# Reading the interface between a minibinder and a DUF3085 protein

A histidine stood out on one strand of the target, a DUF3085 domain-containing protein from Hyphomicrobiales, offering a polar ring beside a stretch of nonpolar side chains. Across this site lay a helical minibinder of 89 residues.

Target sequence: MTILQRNALEILIPGTTHVLERNGKEAYVYFGQDGTAHMLLDDGEARSGYWRLCDDGYVTDWDTGVTGDWILHHEENGIVYVGRQSGNRLRMIGVLFGNAKDLPRQAA

Starting binder sequence: SEADERRLREVRERYVGAGLTPEQTIRILQAYAEEQKGNFALFTRIVQVFADITDDPEAREDLESVIDTLEWFAPLGMARLRAERAARQ

Backbone model:
Amino acid sequence: MTILQRNALEILIPGTTHVLERNGKEAYVYFGQDGTAHMLLDDGEARSGYWRLCDDGYVTDWDTGVTGDWILHHEENGIVYVGRQSGNRLRMIGVLFGNAKDLPRQAA
Amino acid sequence: SEADERRLREVRERYVGAGLTPEQTIRILQAYAEEQKGNFALFTRIVQVFADITDDPEAREDLESVIDTLEWFAPLGMARLRAERAARQ
């Protein structure tokens, strides 16, 4: 098990859409190169906000007031998001370049 | 592909012997990542070119870590594309 570091994350995360497994369904997060973030949850709820890298993961600040703080683990069976405080785990099941699901962008 | 091989040769010719600092190398790779984001395999090979030509052992080690990470991401991206095509049928 290896935690992905900033050098790798700086090259791999901006401009991509990560597909996560949640409750047997898919959730999507797009990390804009401009620091914006957009998410489509497994129940169809959309969120917009901002993101930034940390040394071993990233932080999101959603417009709803919710904050995400995630560490990316490279594990034997794939890449897993682990909540830094919560310990919650979300398994990554896909990565796409660009805003692959046309996630709505909220104006500032 | 033949286009990919030409691209890799162009990258090597442009930067071999350039004496890039690690910071310059990261900036250049970020620009290539923006250009090649639809093709993880080609981008990984571009990172390998920079790992091959860099003189700084610490910078080389960092680039090799990026390569290892990219090799993990590439299968995830391909799996997703296959799943999307299957869902449209």
């Amino acid at each position: 098990m290896t935690i992905l570091q900033r050098n790798a994350l700086e090259i791999l995360i901006p401009g991509t859409t990560h597909v996560l497994e949640r409750n047997g369904k898919e959730a999507y997060v797009y990390f804009g190169q401009d620091g914006t973030a957009h998410m489509l949850l497994d129940d169809g709820e959309a969120r917009s906000g901002y993101w930034r890298l940390c040394d071993d993961g990233y932080v999101t600040d959603w417009d709803t007031g919710v904050t995400g703080d995630w560490i990316l683990h490279h594990e034997e069976n794939g890449i897993v998001y682990v909540g830094r405080q919560s310990g919650n785990r979300l398994r990554m099941i896909g990565v796409l370049f660009g805003n692959a699901k046309d996630l709505p962008r909220q104006a500032a | 592909s033949e286009a990919d091989e030409r691209r890799l040769r162009e990258v090597r010719e442009r930067y071999v012997g350039a004496g890039l600092t690690p910071e310059q190398t990261i900036r250049i790779l970020q620009a290539y990542a923006e250009e090649q984001k639809g093709n993880f395999a080609l981008f990984t090979r571009i990172v390998q070119v920079f790992a091959d030509i860099t003189d700084d052992p610490e910078a080389r080690e960092d680039l090799e870590s990026v390569i290892d990470t990219l090799e993990w991401f590439a299968p995830l991206g391909m799996a997703r594309l296959r799943a999307e095509r299957a869902a449209r049928q």

All structures and all changes in binding were computed, not measured. Each design was compared with the parent sequence, meaning the best one up to that point. Target residues are always identified as such, and all others belong to the binder.

## Around the target's strands

The first design carried Q36W, replacing a helix 2 glutamine that had no lasting contact with the target. What Q36W did to predicted binding was leave it about as it was. The tryptophan only grazed target F97, probably burying too little of its ring to matter, and it was not kept.

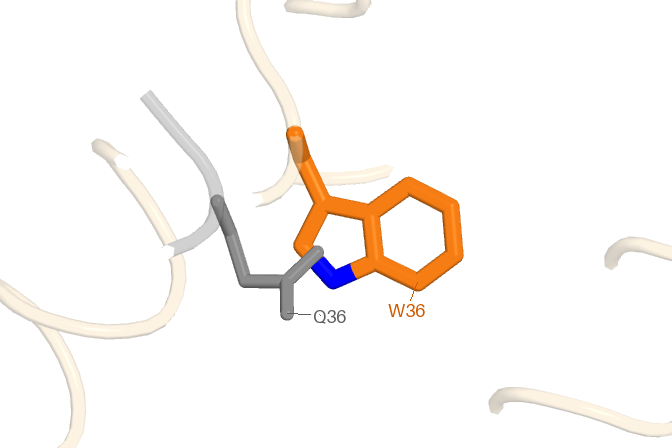
Q36W, with the old side chain gray and the new one orange; target residues, otherwise blue, are too distant to be drawn. These views use one predicted model apiece and draw its polar contacts as dashes; the text goes by what most predictions agree on, which may be fewer bonds.

On helix 4, F73 rested against target I79, M92 and V95. What was modeled here was F73H, and it appeared to enhance binding greatly. The binder shifted, and the histidine settled against target G78, I79, M92 and G94, hydrogen bonding to the backbone of target I79 and M92. D68 also came up against target H74. Histidine's ring nitrogens can donate and accept hydrogen bonds, so it probably satisfied backbone groups that phenylalanine could only cover. This design became the parent sequence.

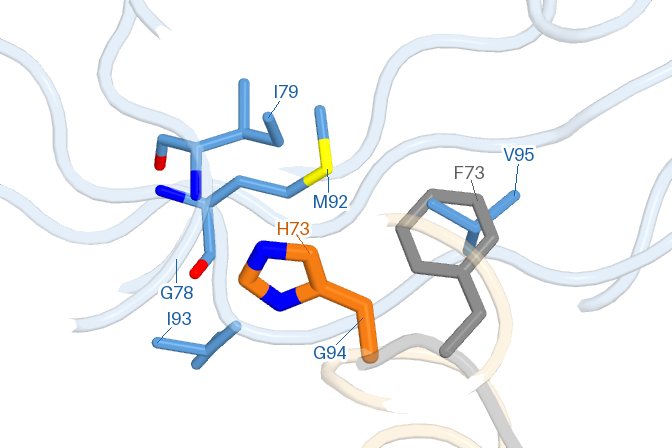
F73H near target G78, I79 and M92 through V95, with the old binder laid onto the new pose.

R80N replaced a helix 4 arginine that formed a salt bridge with target E26. For this variant, the predicted affinity held steady. The asparagine found no stable partner, and L81 lost touch with target L96. The salt bridge may have been worth little, as is common where water competes for the charges. The parent sequence stood.

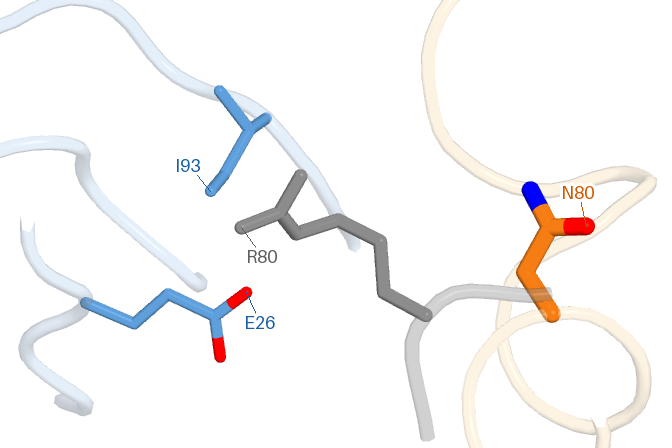
R80N with target E26 and I93.

The binder was next changed by D68K and L76I, both on helix 4, where D68 lay against target H74 and L76 just brushed target I93. What followed for computed binding was no net effect. K68 stayed against target H74, I76 sat more fully on target I93, and H73 gained contact and a backbone hydrogen bond with target V95, while L81 left target L96. Gains and losses may have canceled, and neither mutation was kept.

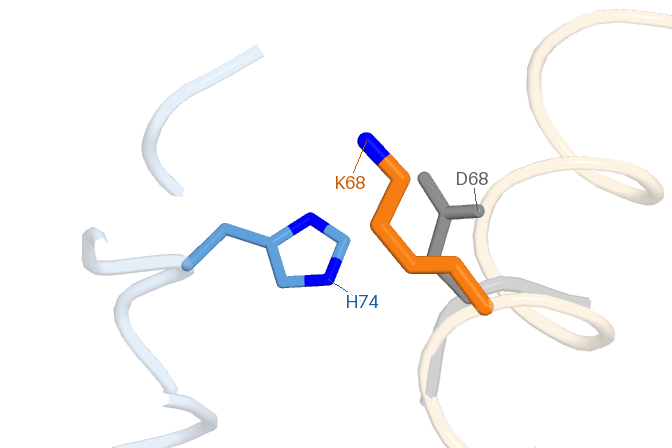
D68K beside target H74.

M78I put a branched side chain where a helix 4 methionine leaned on target L96. What it did to modeled binding was leave it essentially unchanged. Isoleucine met the same leucine, with H73 now touching target I93 and L81 touching target A100. Either nonpolar side chain seemed adequate, and methionine stayed.

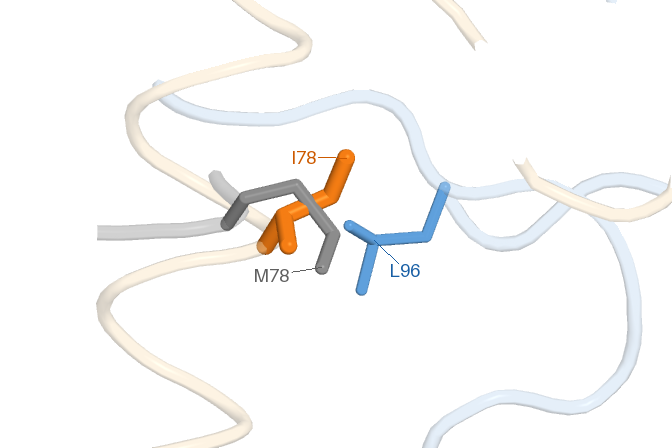
M78I beside target L96.

D68N swapped the aspartate lying against target H74 for its neutral amide. When modeled, it appeared to impair binding. The asparagine still touched that histidine, although L81 lost target L96, a loss also seen in designs that did no harm. The contacts therefore offered little explanation. Since lysine had been tolerated alongside L76I, a charge of either sign may have suited position 68. Aspartate was retained.

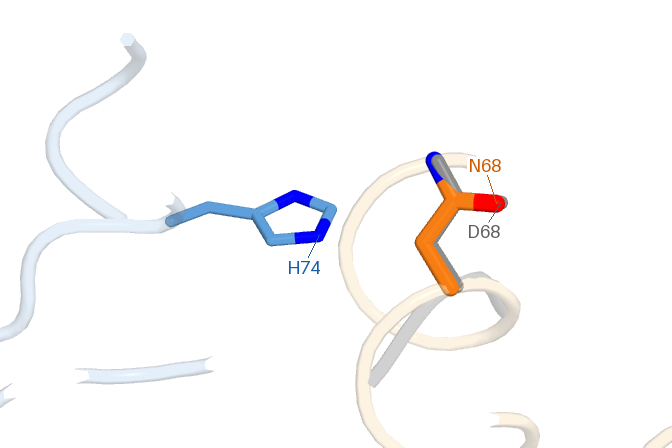
D68N beside target H74.

## Helix 4 and the binder's tail

T69D altered a helix 4 threonine nestled against target L12 and I79. For this variant, the predicted affinity declined steeply. The binder could no longer be placed reliably, so no new contacts could be read. A likely cause was the cost of stripping water from a carboxylate between nonpolar side chains. The mutation was dropped.

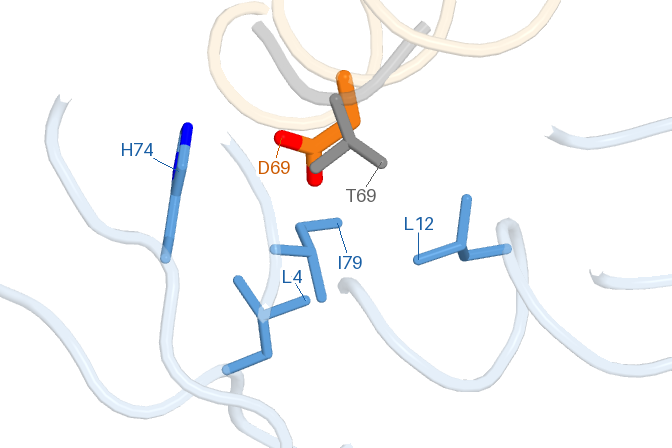
T69D among target L4, L12, H74 and I79.

One helical turn earlier, the binder was changed by S65L, at a serine that scarcely reached target L4 and H74. What followed for predicted binding was a large enhancement. Leucine made full contact with both. W72 also gained contact with target H74 and I79, and the backbone of H73 hydrogen bonded to that of target V95. The larger nonpolar side chain probably filled a gap and helped seat the helix. S65L joined F73H in the parent sequence.

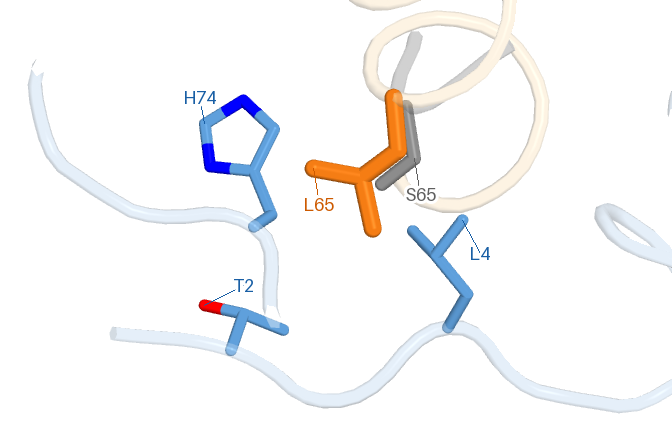
S65L with target T2, L4 and H74.

Q89R changed the binder's C-terminal residue, which had no persistent contact with the target. What it did to expected binding was leave it much the same. Arginine found no lasting partner either, presumably because the tail lay outside the interface, and it was not carried forward.

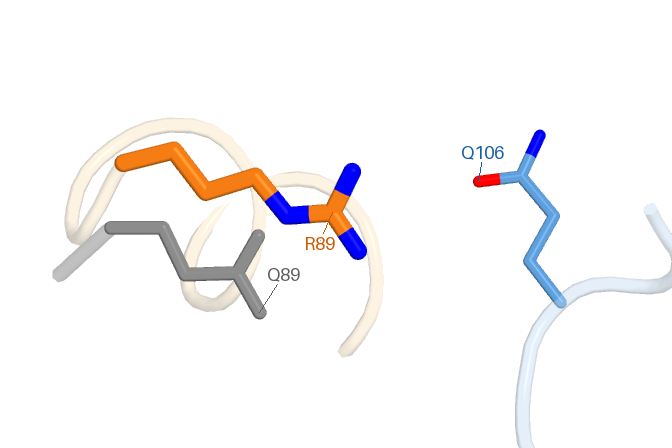
Q89R with target Q106.

Back on helix 4, V66 fitted against target A8, I11 and L12. What was modeled in this case was V66P, and it appeared to impair binding severely. No dependable bound arrangement emerged. Proline lacks the amide hydrogen that a helix needs for its internal bonding, so it probably distorted the binder's main contact helix. Valine stayed.

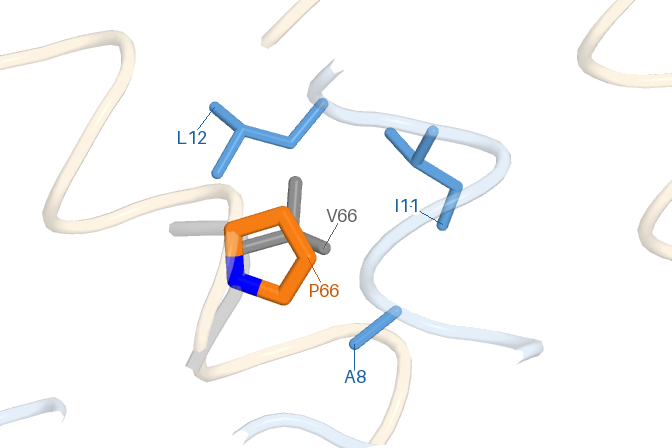
V66P facing target A8, I11 and L12.

## The target's helix and its histidine strand

L29G removed a helix 2 side chain that pressed on target I11. For this variant, the computed affinity fell sharply. Glycine made no lasting contact, and a new hydrogen bond between D62 and target N7 evidently did not compensate. Both the lost nonpolar cover and glycine's tendency to loosen helices may have contributed. Leucine was retained.

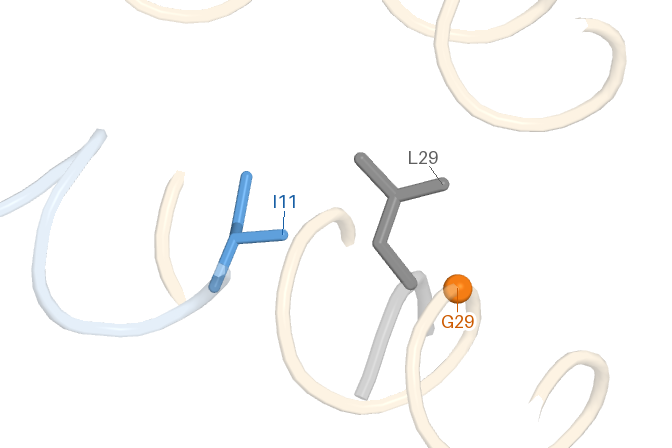
L29G beside target I11.

The binder was then changed by D68L, at an aspartate that by now both touched target H74 and hydrogen bonded to it. What followed for predicted binding was a large impairment. Leucine kept the contact but could not form the bond, and W72 traded target I79 for target E76. Together with the earlier substitutions, this suggested that the position preferred a charged side chain to a greasy one. The parent sequence was unchanged.

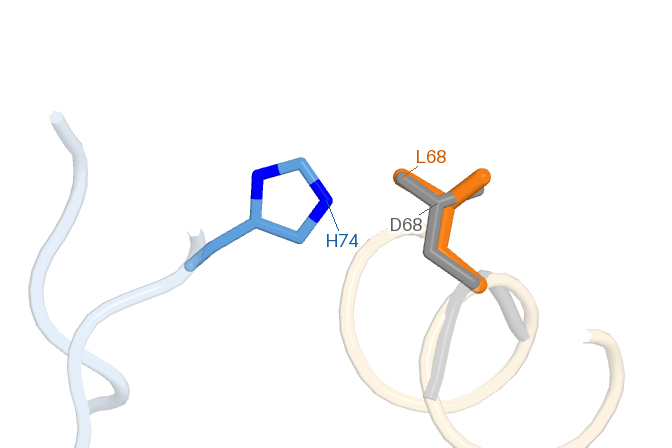
D68L beside target H74.

F43A and W72N were made together. F43, on helix 3, had touched target I11 and F97, while W72, on helix 4, had covered target H74, N77, G78 and I79. What the pair did to modeled binding was weaken it drastically. The complex had no trustworthy geometry, plausibly because so much aromatic surface was gone. This design could not divide the blame between the mutations, and both were discarded.

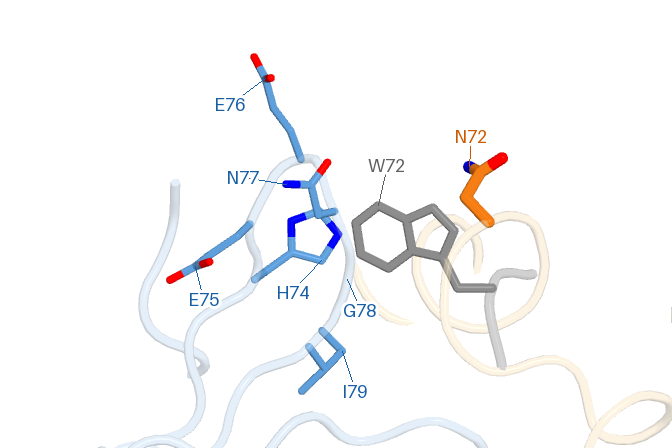
W72N with target residues H74 through I79.

Another design combined E61K, at a helix 4 glutamate that skimmed target T2, with W72R, at the tryptophan spanning target H74 and N77 through I79. In the model, the pair appeared to leave binding unaffected. K61 had no regular partner, and A33 lost contact with target F97. R72 lay along target N77 and G78 and hydrogen bonded to the backbone of target E76, perhaps making up for the missing ring. Neither mutation was adopted.

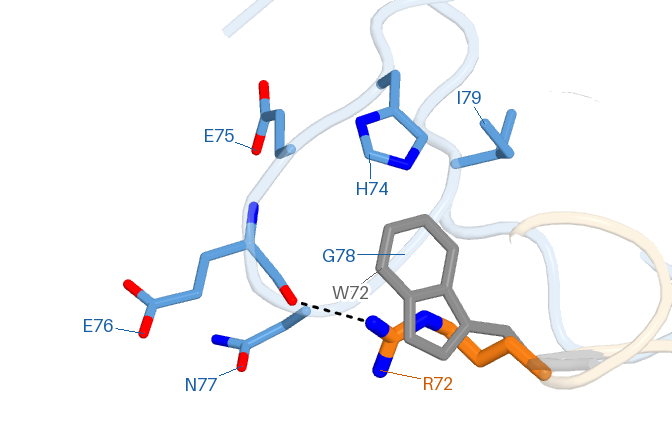
W72R with target residues H74 through I79.

I26E placed an acid on helix 2, where isoleucine had rested on target N7. For this variant, the predicted affinity declined greatly, and the binder's position on the target became uncertain. The carboxylate may have been poorly accommodated near the nonpolar target I11 and the like-charged target E10. Isoleucine stayed.

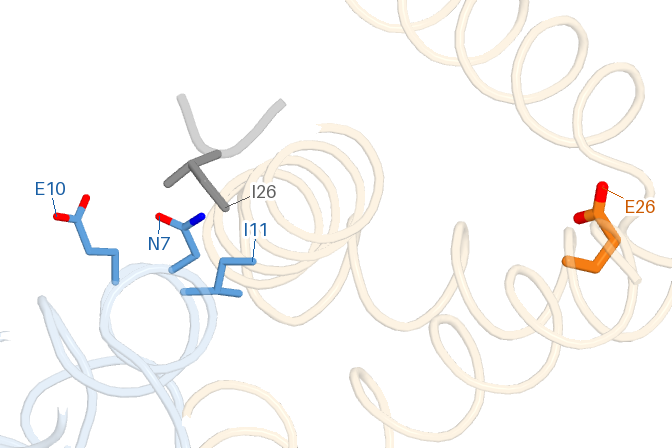
I26E near target N7, E10 and I11, with the variant laid onto the earlier design's pose.

## The flanks and center of the site

The binder was changed by A33L and A59F. A33, on helix 2, touched target F97, whereas A59, on helix 4, had no consistent contact. What followed for predicted binding was enhancement. L33 kept the contact with target F97, F59 reached target N7, and D62 gained a hydrogen bond to that same asparagine. The larger side chains probably extended the buried surface, although neither could be credited alone. Both entered the parent sequence.

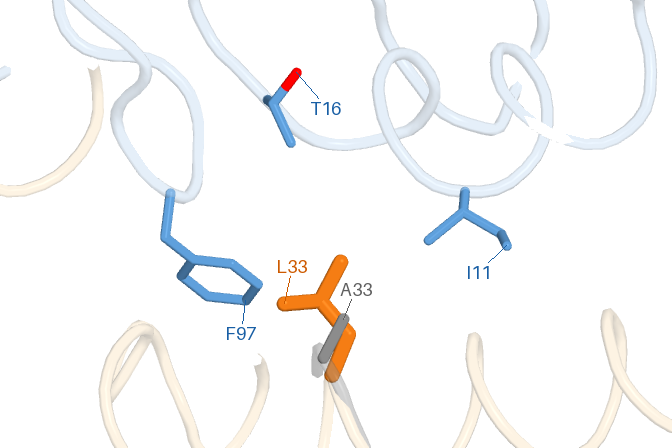
A33L with target I11, T16 and F97.

G38D changed a loop glycine that lightly touched target F97, and the accompanying D62R replaced the helix 4 aspartate hydrogen bonded to target N7. What they did to computed binding was weaken it. D38 still only grazed target F97, while R62 lay against target Q5 and N7 without the hydrogen bond. New contacts formed between L33 and target T16, E34 and target Q33, and H73 and target V95. The lost bond or the loss of a flexible loop glycine may have outweighed these, and the pair was dropped.

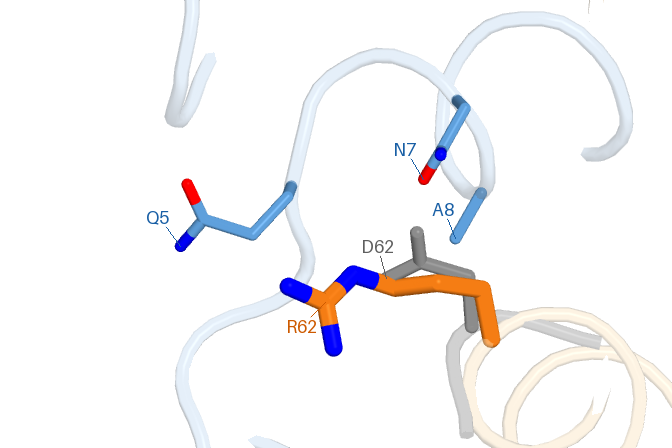
D62R with target Q5, N7 and A8.

H73F restored phenylalanine where histidine touched target I79, M92 and G94, bonded to the backbone of the first two, and shared a backbone hydrogen bond with target V95. When modeled, it appeared to impair binding greatly. Phenylalanine spread over target G78, I79 and M92 through V95, but the hydrogen bonds vanished and W72 lost target H74. This supported the inference that polar pairing mattered more here than breadth of contact. Histidine was retained.

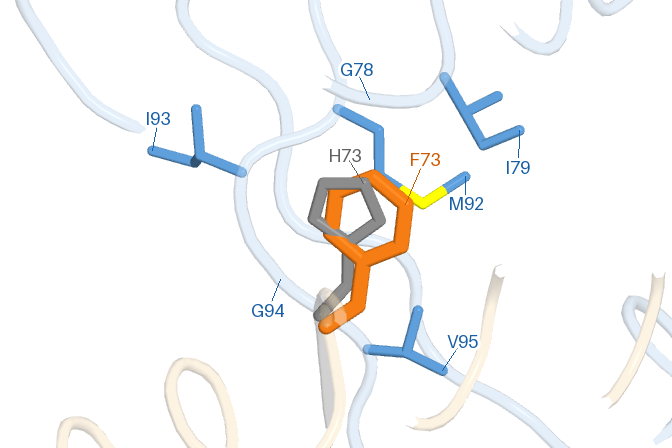
H73F among target G78, I79 and M92 through V95.

W72R was also made alone, replacing the ring that lay over target H74, N77, G78 and I79. For this variant, the predicted affinity held steady. Arginine again hydrogen bonded to the backbone of target E76, while the ring's contacts and the bond from D62 to target N7 were lost. A long polar side chain seemed a workable alternative but offered no advantage, so tryptophan stayed.

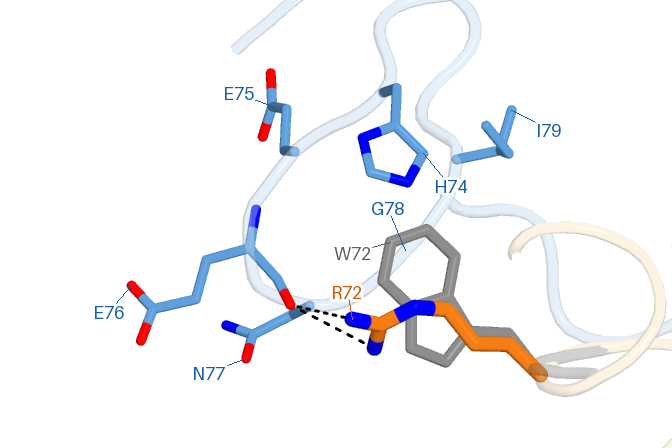
W72R alongside target residues H74 through I79.

## The interface as a whole

The best design carried A33L, A59F, S65L and F73H. It was predicted to bind far better than the starting sequence, and its interface was modeled with confidence.

Final binder sequence: SEADERRLREVRERYVGAGLTPEQTIRILQAYLEEQKGNFALFTRIVQVFADITDDPEFREDLELVIDTLEWHAPLGMARLRAERAARQ

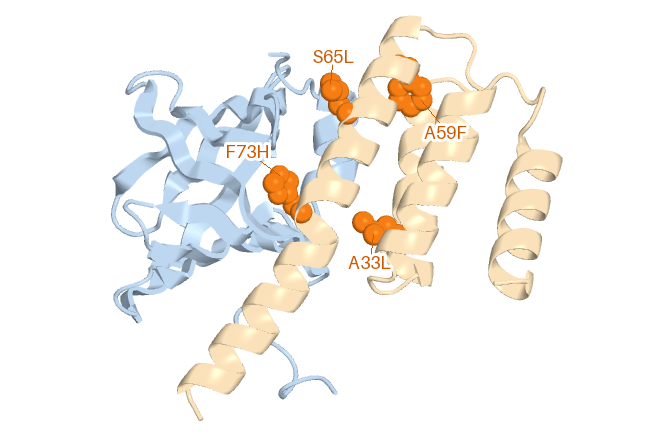
The final complex, with the target pale blue, the binder pale orange and side chains that differ from the start as orange spheres.

The predictions favored a binder anchored by helix 4, with histidine at 73 to pair with the backbone of target I79 and M92, and leucine at 65 against target L4 and H74. They favored aspartate at 68 over asparagine and especially leucine, and compact, uncharged residues at 66 and 69. Around the target's helix, they preferred nonpolar side chains at 26 and 29. Leucine at 33 and phenylalanine at 59 helped as a pair, and the case for keeping G38, F43 and D62 likewise rested on paired mutations.

Position 72 accepted tryptophan or arginine, and the substitutions tried at 36, 78, 80 and 89 made little difference. The predictions argued most strongly against acids at 26 or 69, proline at 66, glycine at 29, stripping the rings from 43 and 72 together, and replacing the hydrogen-bonding side chains at 68 or 73 with purely nonpolar ones.